# Mutations in an antibody Fv modelled against the molybdopterin synthase sulfur carrier subunit

Target, the bacterial molybdopterin synthase sulfur carrier subunit: MTVKVNISYFAWLRERAGVETEQFETSAQTPAQLWTELDARHDFNTERRHLKVAVNDAFSSWDASLADGDRIVFIPPVSGG

Starting Fv, numbered sequentially along each chain: VH: QVQLVQSGAEVKKPGSSVKVSCKASGGSIRDLLISWVRQAPGQGLEWMGWILPEIRLRNYAQKFQGRVIITADESSNTAYMELNSLKSEDTAVYYCAKAIEDYDDSDYSLYYGALDIWGQGTMVTVSS VL: DIVLTQTPLSLPVSLGDQASISCRSSQSLPDDDWAPEMHWYLQKPGQSPKLLIYKTSNRFSGVPDRFSGSGSGTDFTLKISRVEAEDLGVYFCSQDDPLLEITFGAGTKLELK

Computed backbone of the complex, before any changes:
């Protein structure tokens, strides 16, 4: 079972992805699983423990359930770039 | 250069609400992280929350969760802070301020607690 | 929750003195990607706060070099090598945390003896 989610990249993740947003079809059930796919796709070379995730305008746990049409944003660290 | 100009002073009764505006110029509000910080007379600074319109994200201090609403209107280039169920201890100067952005070579860093541009402040007095 | 403890709360000086203000952070922060970053502000009477130092030791644009910041771990210091009249006011430290919230210290009033 797959869902289509809308991903927004922020800060240096945007630069590495080469796009600001993308619609992504995935079988991932959680933001954690989704990040694993996106890291492999874009070669971010960054583990999720270094990020925060937002789902539909609010911070989310990495183990939340993804739904079709969700808007996902990954937020890199404040400093240390 | 970004500037932040706030709405004028307000006098409110307990139990009412206040909505303070923060108009940006010299840049788009969409691209700014705007914090709201208040200061009661003779007291220190207290962070209330921030908004990052670019990614439609809000973050509120636990103390204000449920009473504060922070929004931004890109068409008017203005951020807003609304505080509900006012009490006399909410009497304070309310500031908006933007986080510093550090663009360095190919890296981008956002320092949420480093507020480089501040509005002039809005005095809100809550009295019977 | 982070608590920032500033000392002293009041610092009487004579012009030309060196001044030193301490800010101590409560523990419990990760110290790799989310290492504590300390920021410092000066607020003069009737004015908005002004950013002086960010990221522990970086002077903000236009801040004189008599201001310096230092520290690591939980202990941070703002120093003024030679106090001038324009430096009088209340100094606040500030720190962001892993939940991207902002904490301020209670302030240190730098004032003439």
């Amino acid at each position: 079972m797959t869902v289509k989610v809308n991903i927004s990249y922020f800060a240096w993740l945007r630069e590495r992805a080469g796009v600001e947003t993308e619609q992504f079809e995935t079988s991932a059930q959680t933001p954690a699983q989704l990040w694993t796919e996106l890291d492999a796709r874009h070669d971010f070379n960054t583990e999720r423990r270094h990020l925060k995730v937002a789902v539909n305008d609010a911070f989310s746990s990495w183990d939340a359930s993804l739904a079709d049409g969700d808007r996902i944003v990954f937020i890199p660290p404040v400093s240390g770039g | 250069q970004v500037q932040l100009v706030q709405s004028g002073a307000e006098v409110k009764k307990p139990g009412s609400s206040v909505k303070v505006s923060c108009k940006a110029s010299g840049g788009s509000i969409r691209d700014l992280l705007i914090s709201w910080v208040r200061q009661a007379p003779g007291q220190g600074l207290e962070w209330m929350g921030w908004i990052l319109p670019e990614i439609r994200l809000r973050n509120y201090a636990q103390k204000f969760q449920g009473r504060v609403i922070i929004t931004a209107d890109e068409s008017s280039n203005t951020a807003y802070m609304e505080l509900n169920s006012l009490k006399s201890e909410d009497t304070a100067v309310y500031y908006c301020a933007k986080a510093i952005e550090d663009y360095d070579d190919s890296d981008y860093s956002l320092y949420y607690g480093a507020l480089d541009i501040w509005g002039q402040g809005t005095m809100v007095t809550v009295s019977s | 929750d982070i608590v920032l403890t500033q000392t002293p709360l009041s610092l009487p000086v004579s012009l030309g003195d060196q001044a030193s203000i301490s800010c101590r952070s409560s523990q419990s922060l990760p110290d790799d990607d989310w290492a504590p970053e300390m920021h410092w502000y000066l607020q003069k009477p009737g004015q908005s706060p002004k950013l002086l130092i960010y990221k522990t030791s970086n002077r903000f644009s236009g801040v004189p070099d008599r201001f310096s910041g230092s520290g690591s771990g939980t202990d941070f210091t703002l120093k003024i090598s030679r106090v001038e009249a324009e430096d009088l006011g209340v100094y606040f430290c500030s720190q962001d945390d892993p939940l991207l919230e902002i904490t301020f210290g209670a302030g240190t009033k730098l004032e003439l003896k």

All structures and binding outcomes here are computed, and none has been tested by experiment.

## Heavy R56G and light D96N

Introducing heavy R56G and light D96N greatly decreases predicted affinity. In the starting design, which remains the current lead, heavy Arg56 of CDR-H2 forms a salt bridge with target Asp57 and rests against target Arg71 despite their like charges. Light Asp96 has no stable contact. Glycine can supply neither charge nor packing, a plausible cause, but the mutant cannot be placed reliably on the target.

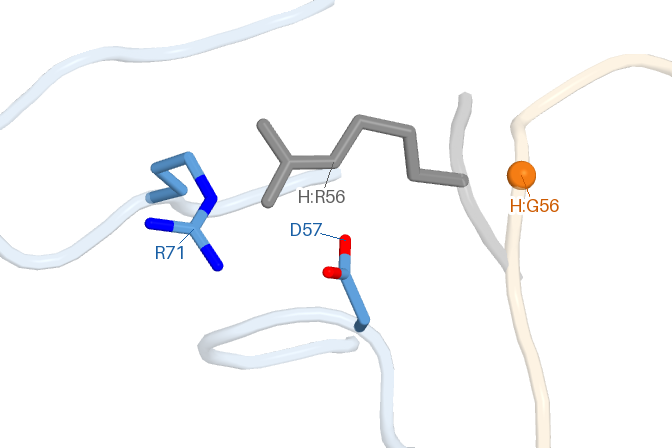
Heavy R56G with target Asp57 and Arg71, showing the old side chain in gray, the new in orange and the target in blue. In every panel, a dashed line is a polar contact in that particular model; a bond that most other predictions lack is treated as absent in the text.

## Heavy L57V and Y108H

The modelled interface after heavy L57V and Y108H is plausibly as stable as before, and neither is kept. Heavy Val57 retains target Phe59 and Ile75 and exchanges Ala58 for Val73, while heavy residue 108 in CDR-H3 moves from target Ala11 to Glu15. The pose shifts, and new hydrogen bonds to target Trp12, Val78 and Ser79 may offset packing lost by CDR-L1.

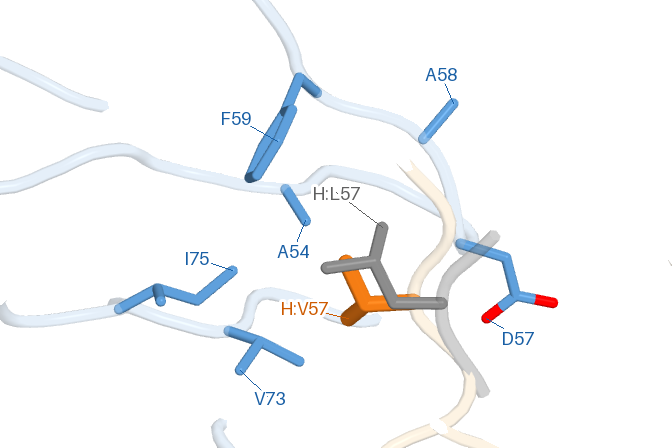
Heavy L57V with target Ala58, Phe59, Val73, Ile75 and nearby residues.

## Heavy Y108F and light D32S

The predicted effect of heavy Y108F and light D32S on binding is neutral, so the current lead stands. Heavy Phe108 still contacts target Ala11 and adds Glu15, suggesting that the tyrosine hydroxyl is dispensable here. Light residue 32 has no persistent contact in either form.

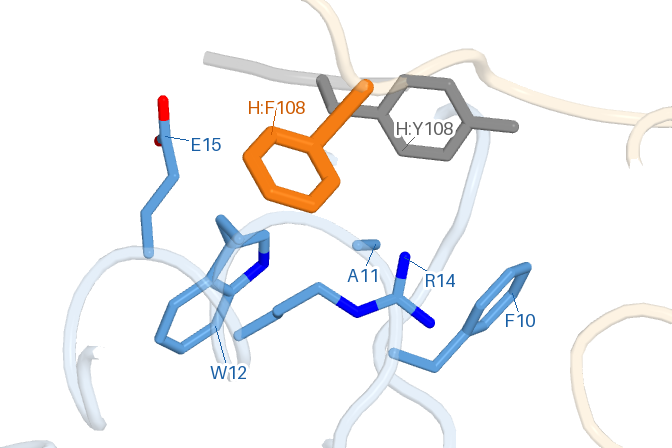
Heavy Y108F with target Phe10, Ala11, Trp12, Arg14 and Glu15.

## Heavy L110I and light D33R

Predicted binding of the heavy L110I, light D33R mutant is essentially unchanged, and it is not retained. Heavy residue 110 trades a backbone hydrogen bond with target Val78 for packing against Ser79. In CDR-L1, light Asp33 hydrogen-bonds to target His50 and touches Pro77, whereas arginine loses both and approaches the like-charged target Arg49. New packing on target Ser79 and Gly80 in the shifted pose may compensate.

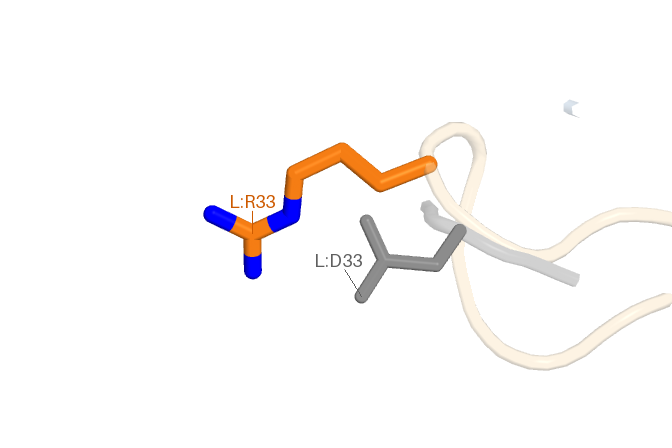
Light D33R, with the old binder superposed on the new pose and no target residue near enough to draw.

## Heavy E54I and I55V

Introducing heavy E54I and I55V lowers predicted affinity, and both are discarded. Isoleucine cannot replace the salt bridge from heavy Glu54 to Arg14 on a target helix. Heavy Val55 still packs against target Phe10 and Val73 but loses the backbone hydrogen bond to Arg71. As the pose shifts, heavy Arg56 also loses its bridge to target Asp57, so CDR-H2 appears to give up several polar anchors together.

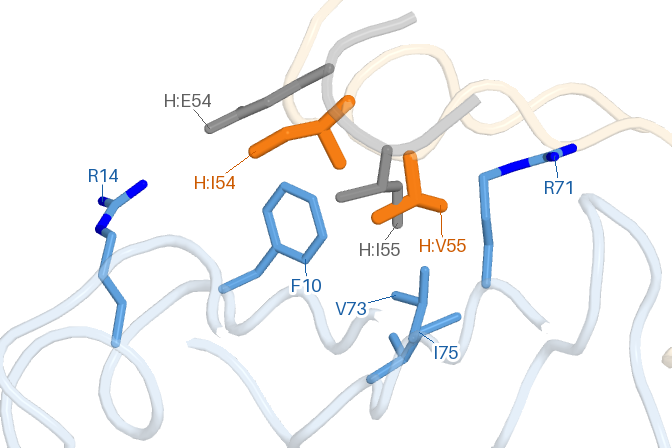
Heavy I55V and E54I with target Phe10, Arg14, Arg71, Val73 and Ile75.

## Heavy E54I and Y108G

After heavy E54I and Y108G, the modelled interface is plausibly less stable, and the current lead is unchanged. Heavy Ile54 only grazes target Arg14, heavy Gly108 gives up the contact with target Ala11, and the pose moves. Both E54I mutants lose the salt bridge, which suggests a need for an acid, although neither isolates the mutation.

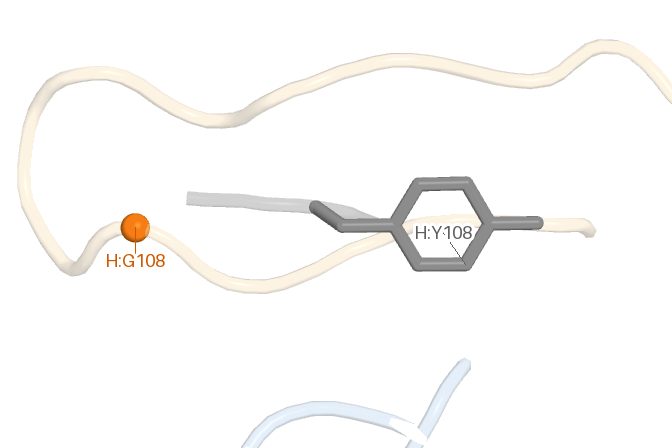
Heavy Y108G, with the old binder overlaid on the new pose and no target residue within drawing range.

## Heavy S109N and light T56V

The computed effect of heavy S109N and light T56V on binding is positive, and this mutant becomes the current lead. Heavy Ser109 only brushes target Val78, and asparagine makes no lasting contact. Light residue 56 in CDR-L2 has none before or after. The contacts do not explain the gain.

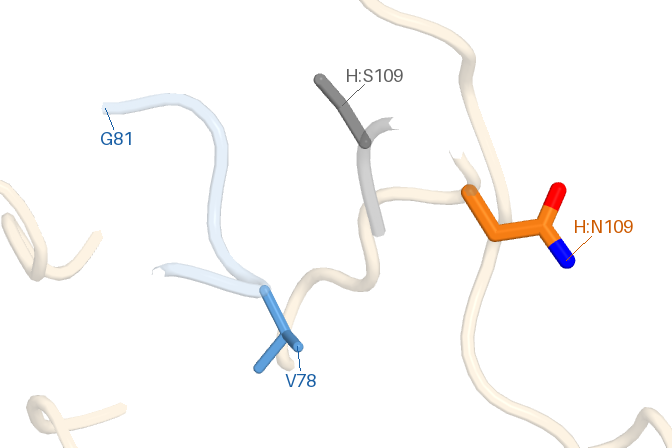
Heavy S109N with target Val78 and Gly81.

## Heavy D107T and light P98E

Predicted binding improves with heavy D107T and light P98E, and both are carried forward. Heavy residue 107 makes no stable contact either way. In CDR-L3, light Glu98 forms a backbone hydrogen bond to target Lys52, which proline makes in the starting design but not in the preceding lead. Recovering it may help, though the two mutations cannot be separated.

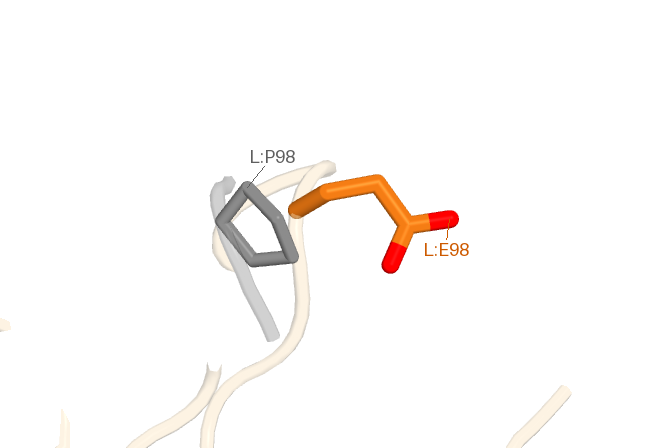
Light P98E, with no target residue close enough to show.

## Heavy Y112F and light D33P

Introducing heavy Y112F and light D33P decreases predicted affinity, so neither is adopted. Heavy Tyr112 in CDR-H3 packs against target Val78, and phenylalanine does not hold this contact. Light Pro33 keeps target Pro77 but has no polar side chain for His50. Either loss could contribute.

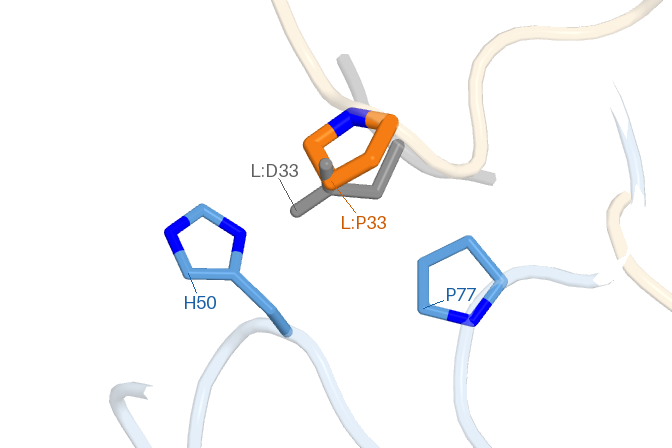
Light D33P with target His50 and Pro77.

## Heavy Y108G and light D33P

With heavy Y108G and light D33P, the computed interface is plausibly less stable, and the current lead stays. Heavy Tyr108 now lies against target Phe10 and Val78, and glycine removes that packing. Light Pro33 loses target His50 and merely skims the C-terminal tail, while light Trp34 loses target Leu51. Reduced packing by both chains probably contributes.

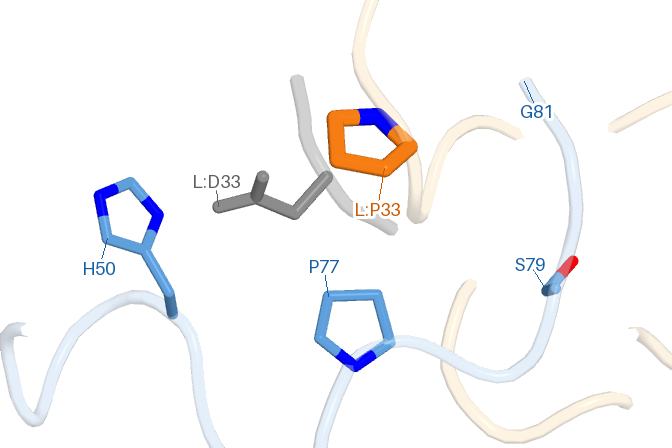
Light D33P with target His50, Pro77, Ser79 and Gly81.

## Heavy R56N and light D33T

The predicted effect of heavy R56N and light D33T is strongly negative, and both are dropped. Heavy Asn56 hydrogen-bonds to target Asp57 but cannot form a salt bridge, and it and heavy Ile55 lose their backbone bonds to target Arg71. Light Thr33 leaves target His50 and Pro77. Both replacements of heavy Arg56 accompany large declines, suggesting that its charge and length matter.

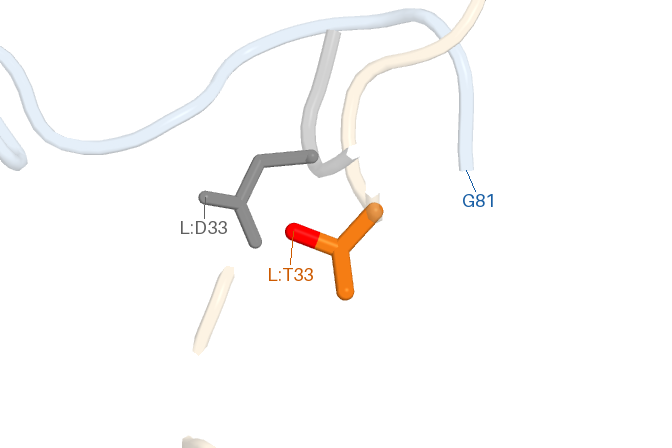
Light D33T near target Gly81, with the old binder superposed on the new pose.

## Heavy L32F and E54D

The heavy L32F, E54D mutant shows improved predicted binding and becomes the current lead. Heavy Asp54 preserves the salt bridge with target Arg14 using a shorter side chain, consistent with a preference for negative charge there. Heavy residue 32 in CDR-H1 has no stable target contact in either form. The source of the gain is not evident from the contacts.

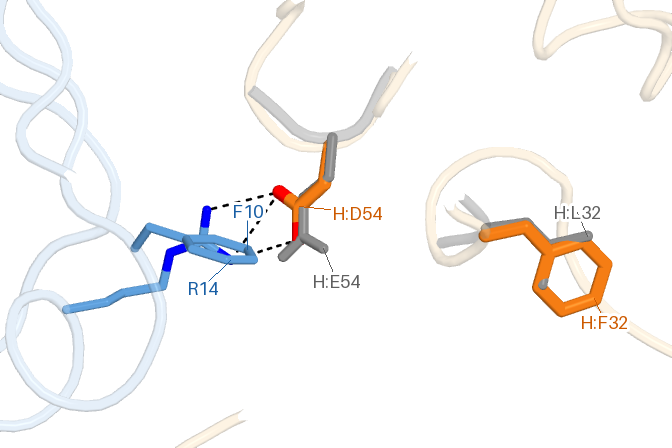
Heavy E54D and L32F with target Phe10 and Arg14.

## Heavy L57I and Y108R

Introducing heavy L57I and Y108R sharply reduces predicted affinity, and neither is kept. Heavy Ile57 leaves target Ala58 and Phe59 for Asp57. Heavy Tyr108 now packs against target Trp12 and Glu15; arginine keeps Trp12 and forms a salt bridge with Glu15, but sits near target Arg16. Repulsion or lost hydrophobic packing may outweigh the bridge. Branching alone is an unlikely cause, since heavy Val57 keeps target Phe59 and is tolerated.

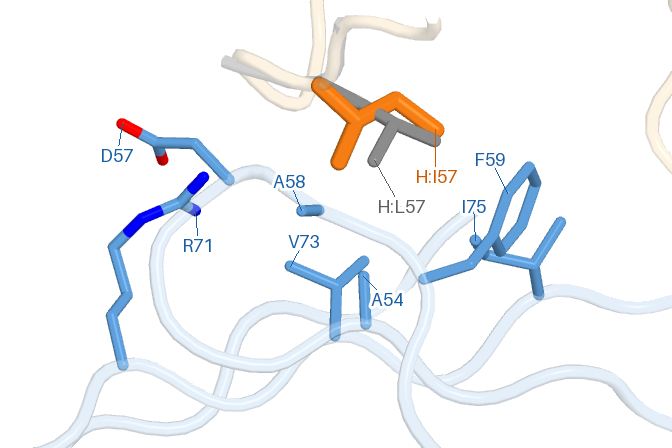
Heavy L57I with target Asp57, Ala58, Phe59 and surrounding residues.

## Heavy E101S and light D97N

The predicted interface after heavy E101S and light D97N is plausibly less stable, so the current lead is retained. Each mutation removes a negative charge, from CDR-H3 and CDR-L3 respectively. Neither position contacts the target consistently before or after, leaving the decline unexplained.

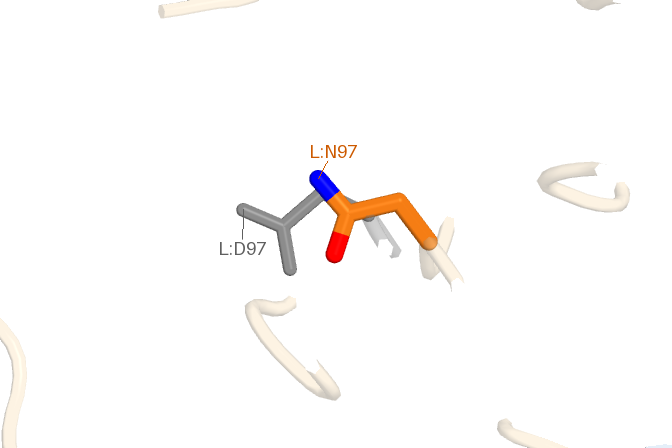
Light D97N, with no target residue near enough to draw.

## Heavy Y112F and light D33P

On the current lead, the computed effect of heavy Y112F and light D33P is strongly negative, and the pair is again discarded. Heavy Phe112 only grazes target Val78, and light Pro33 keeps target Pro77 without the hydrogen bond to His50. These losses resemble the earlier ones and do not explain the larger penalty.

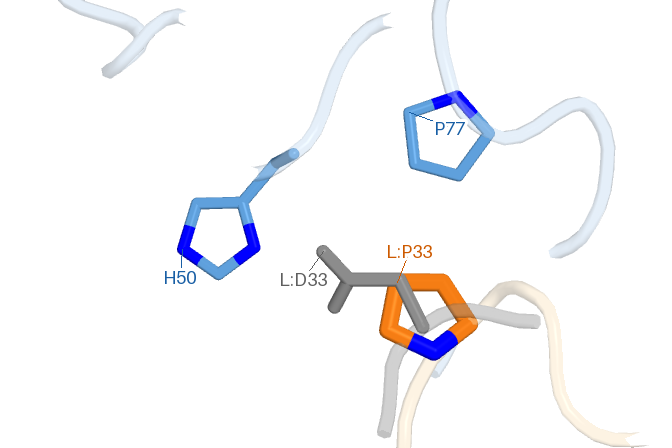
Light D33P beside target His50 and Pro77.

## Heavy Y108G and Y112F

Predicted binding of the heavy Y108G, Y112F mutant is severely impaired, and it is set aside. Heavy Gly108 cannot reproduce the ring's packing on target Trp12 and Glu15. Heavy Phe112 moves from target Val78 to Gly80, and light Trp34 loses target Leu51. CDR-H3 thus appears to loosen at two sites.

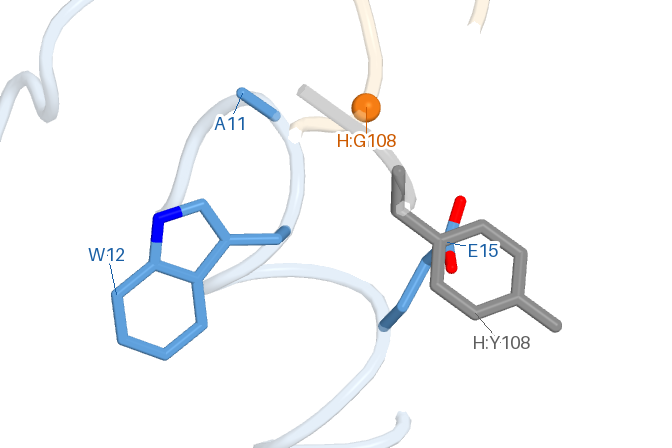
Heavy Y108G with target Ala11, Trp12 and Glu15.

## Heavy Y112F and light D97N

Introducing heavy Y112F and light D97N greatly lowers predicted affinity, and the current lead stands. Heavy Phe112 again loses target Val78, while light residue 97 has no stable contact in either form. Every Y112F mutant weakens the Val78 contact, so the hydroxyl may help position the ring, although the mutation is never tested alone.

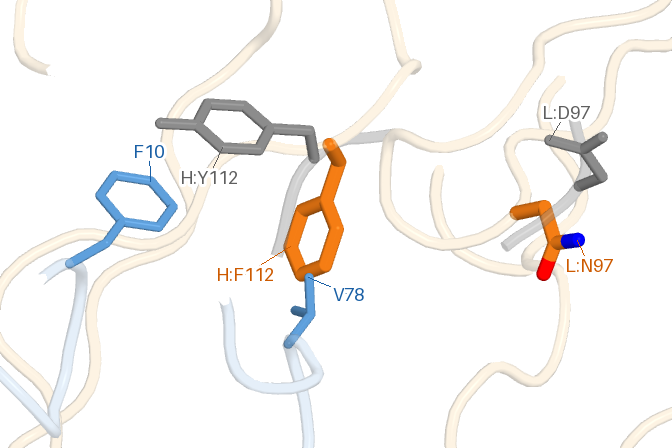
Heavy Y112F and light D97N with target Phe10 and Val78.

## Final design and target preferences

The best design carries heavy L32F, E54D, D107T and S109N with light T56V and P98E. Its interface is modelled with confidence, and its predicted binding is far better than that of the starting Fv.

Final sequence: VH: QVQLVQSGAEVKKPGSSVKVSCKASGGSIRDFLISWVRQAPGQGLEWMGWILPDIRLRNYAQKFQGRVIITADESSNTAYMELNSLKSEDTAVYYCAKAIEDYDDSTYNLYYGALDIWGQGTMVTVSS VL: DIVLTQTPLSLPVSLGDQASISCRSSQSLPDDDWAPEMHWYLQKPGQSPKLLIYKVSNRFSGVPDRFSGSGSGTDFTLKISRVEAEDLGVYFCSQDDELLEITFGAGTKLELK

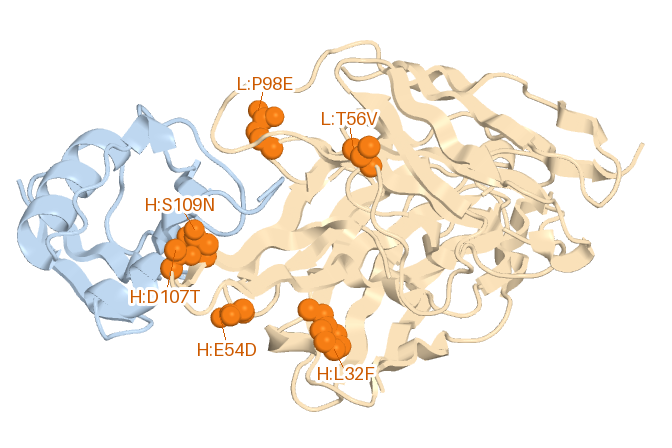
The final complex, with the target in pale blue, the binder in pale orange and side chains that differ from the start as orange spheres.

The predictions favor a CDR-H2 that combines charge pairing with hydrophobic packing: an acid at heavy 54 for target Arg14, and arginine at heavy 56 for target Asp57. Heavy Leu52 and Ile55 cover target Phe10, with Ile55 also reaching Val73 and Ile75, while heavy Trp50, Leu57 and Asn59 meet target Phe59. The final model adds salt bridges from heavy Arg30 to target Glu20 and from heavy Arg58 to target Asp57.

In CDR-H3, the models favor a ring at heavy 108, where tyrosine, phenylalanine and histidine are all tolerated, and tyrosine at heavy 112 against target Val78. Light Trp34 packs on target residues 50–52 and Pro77. Light Asp33 hydrogen-bonds to target His50, though the neutral D33R mutant shows that this bond can be spared in a shifted pose.

The predictions argue against removing the charge at heavy 54 or 56, glycine or arginine at heavy 108, isoleucine at heavy 57, phenylalanine at heavy 112, proline or threonine at light 33, and asparagine at light 97. Because all mutations come in pairs, each of these single-position preferences remains an inference.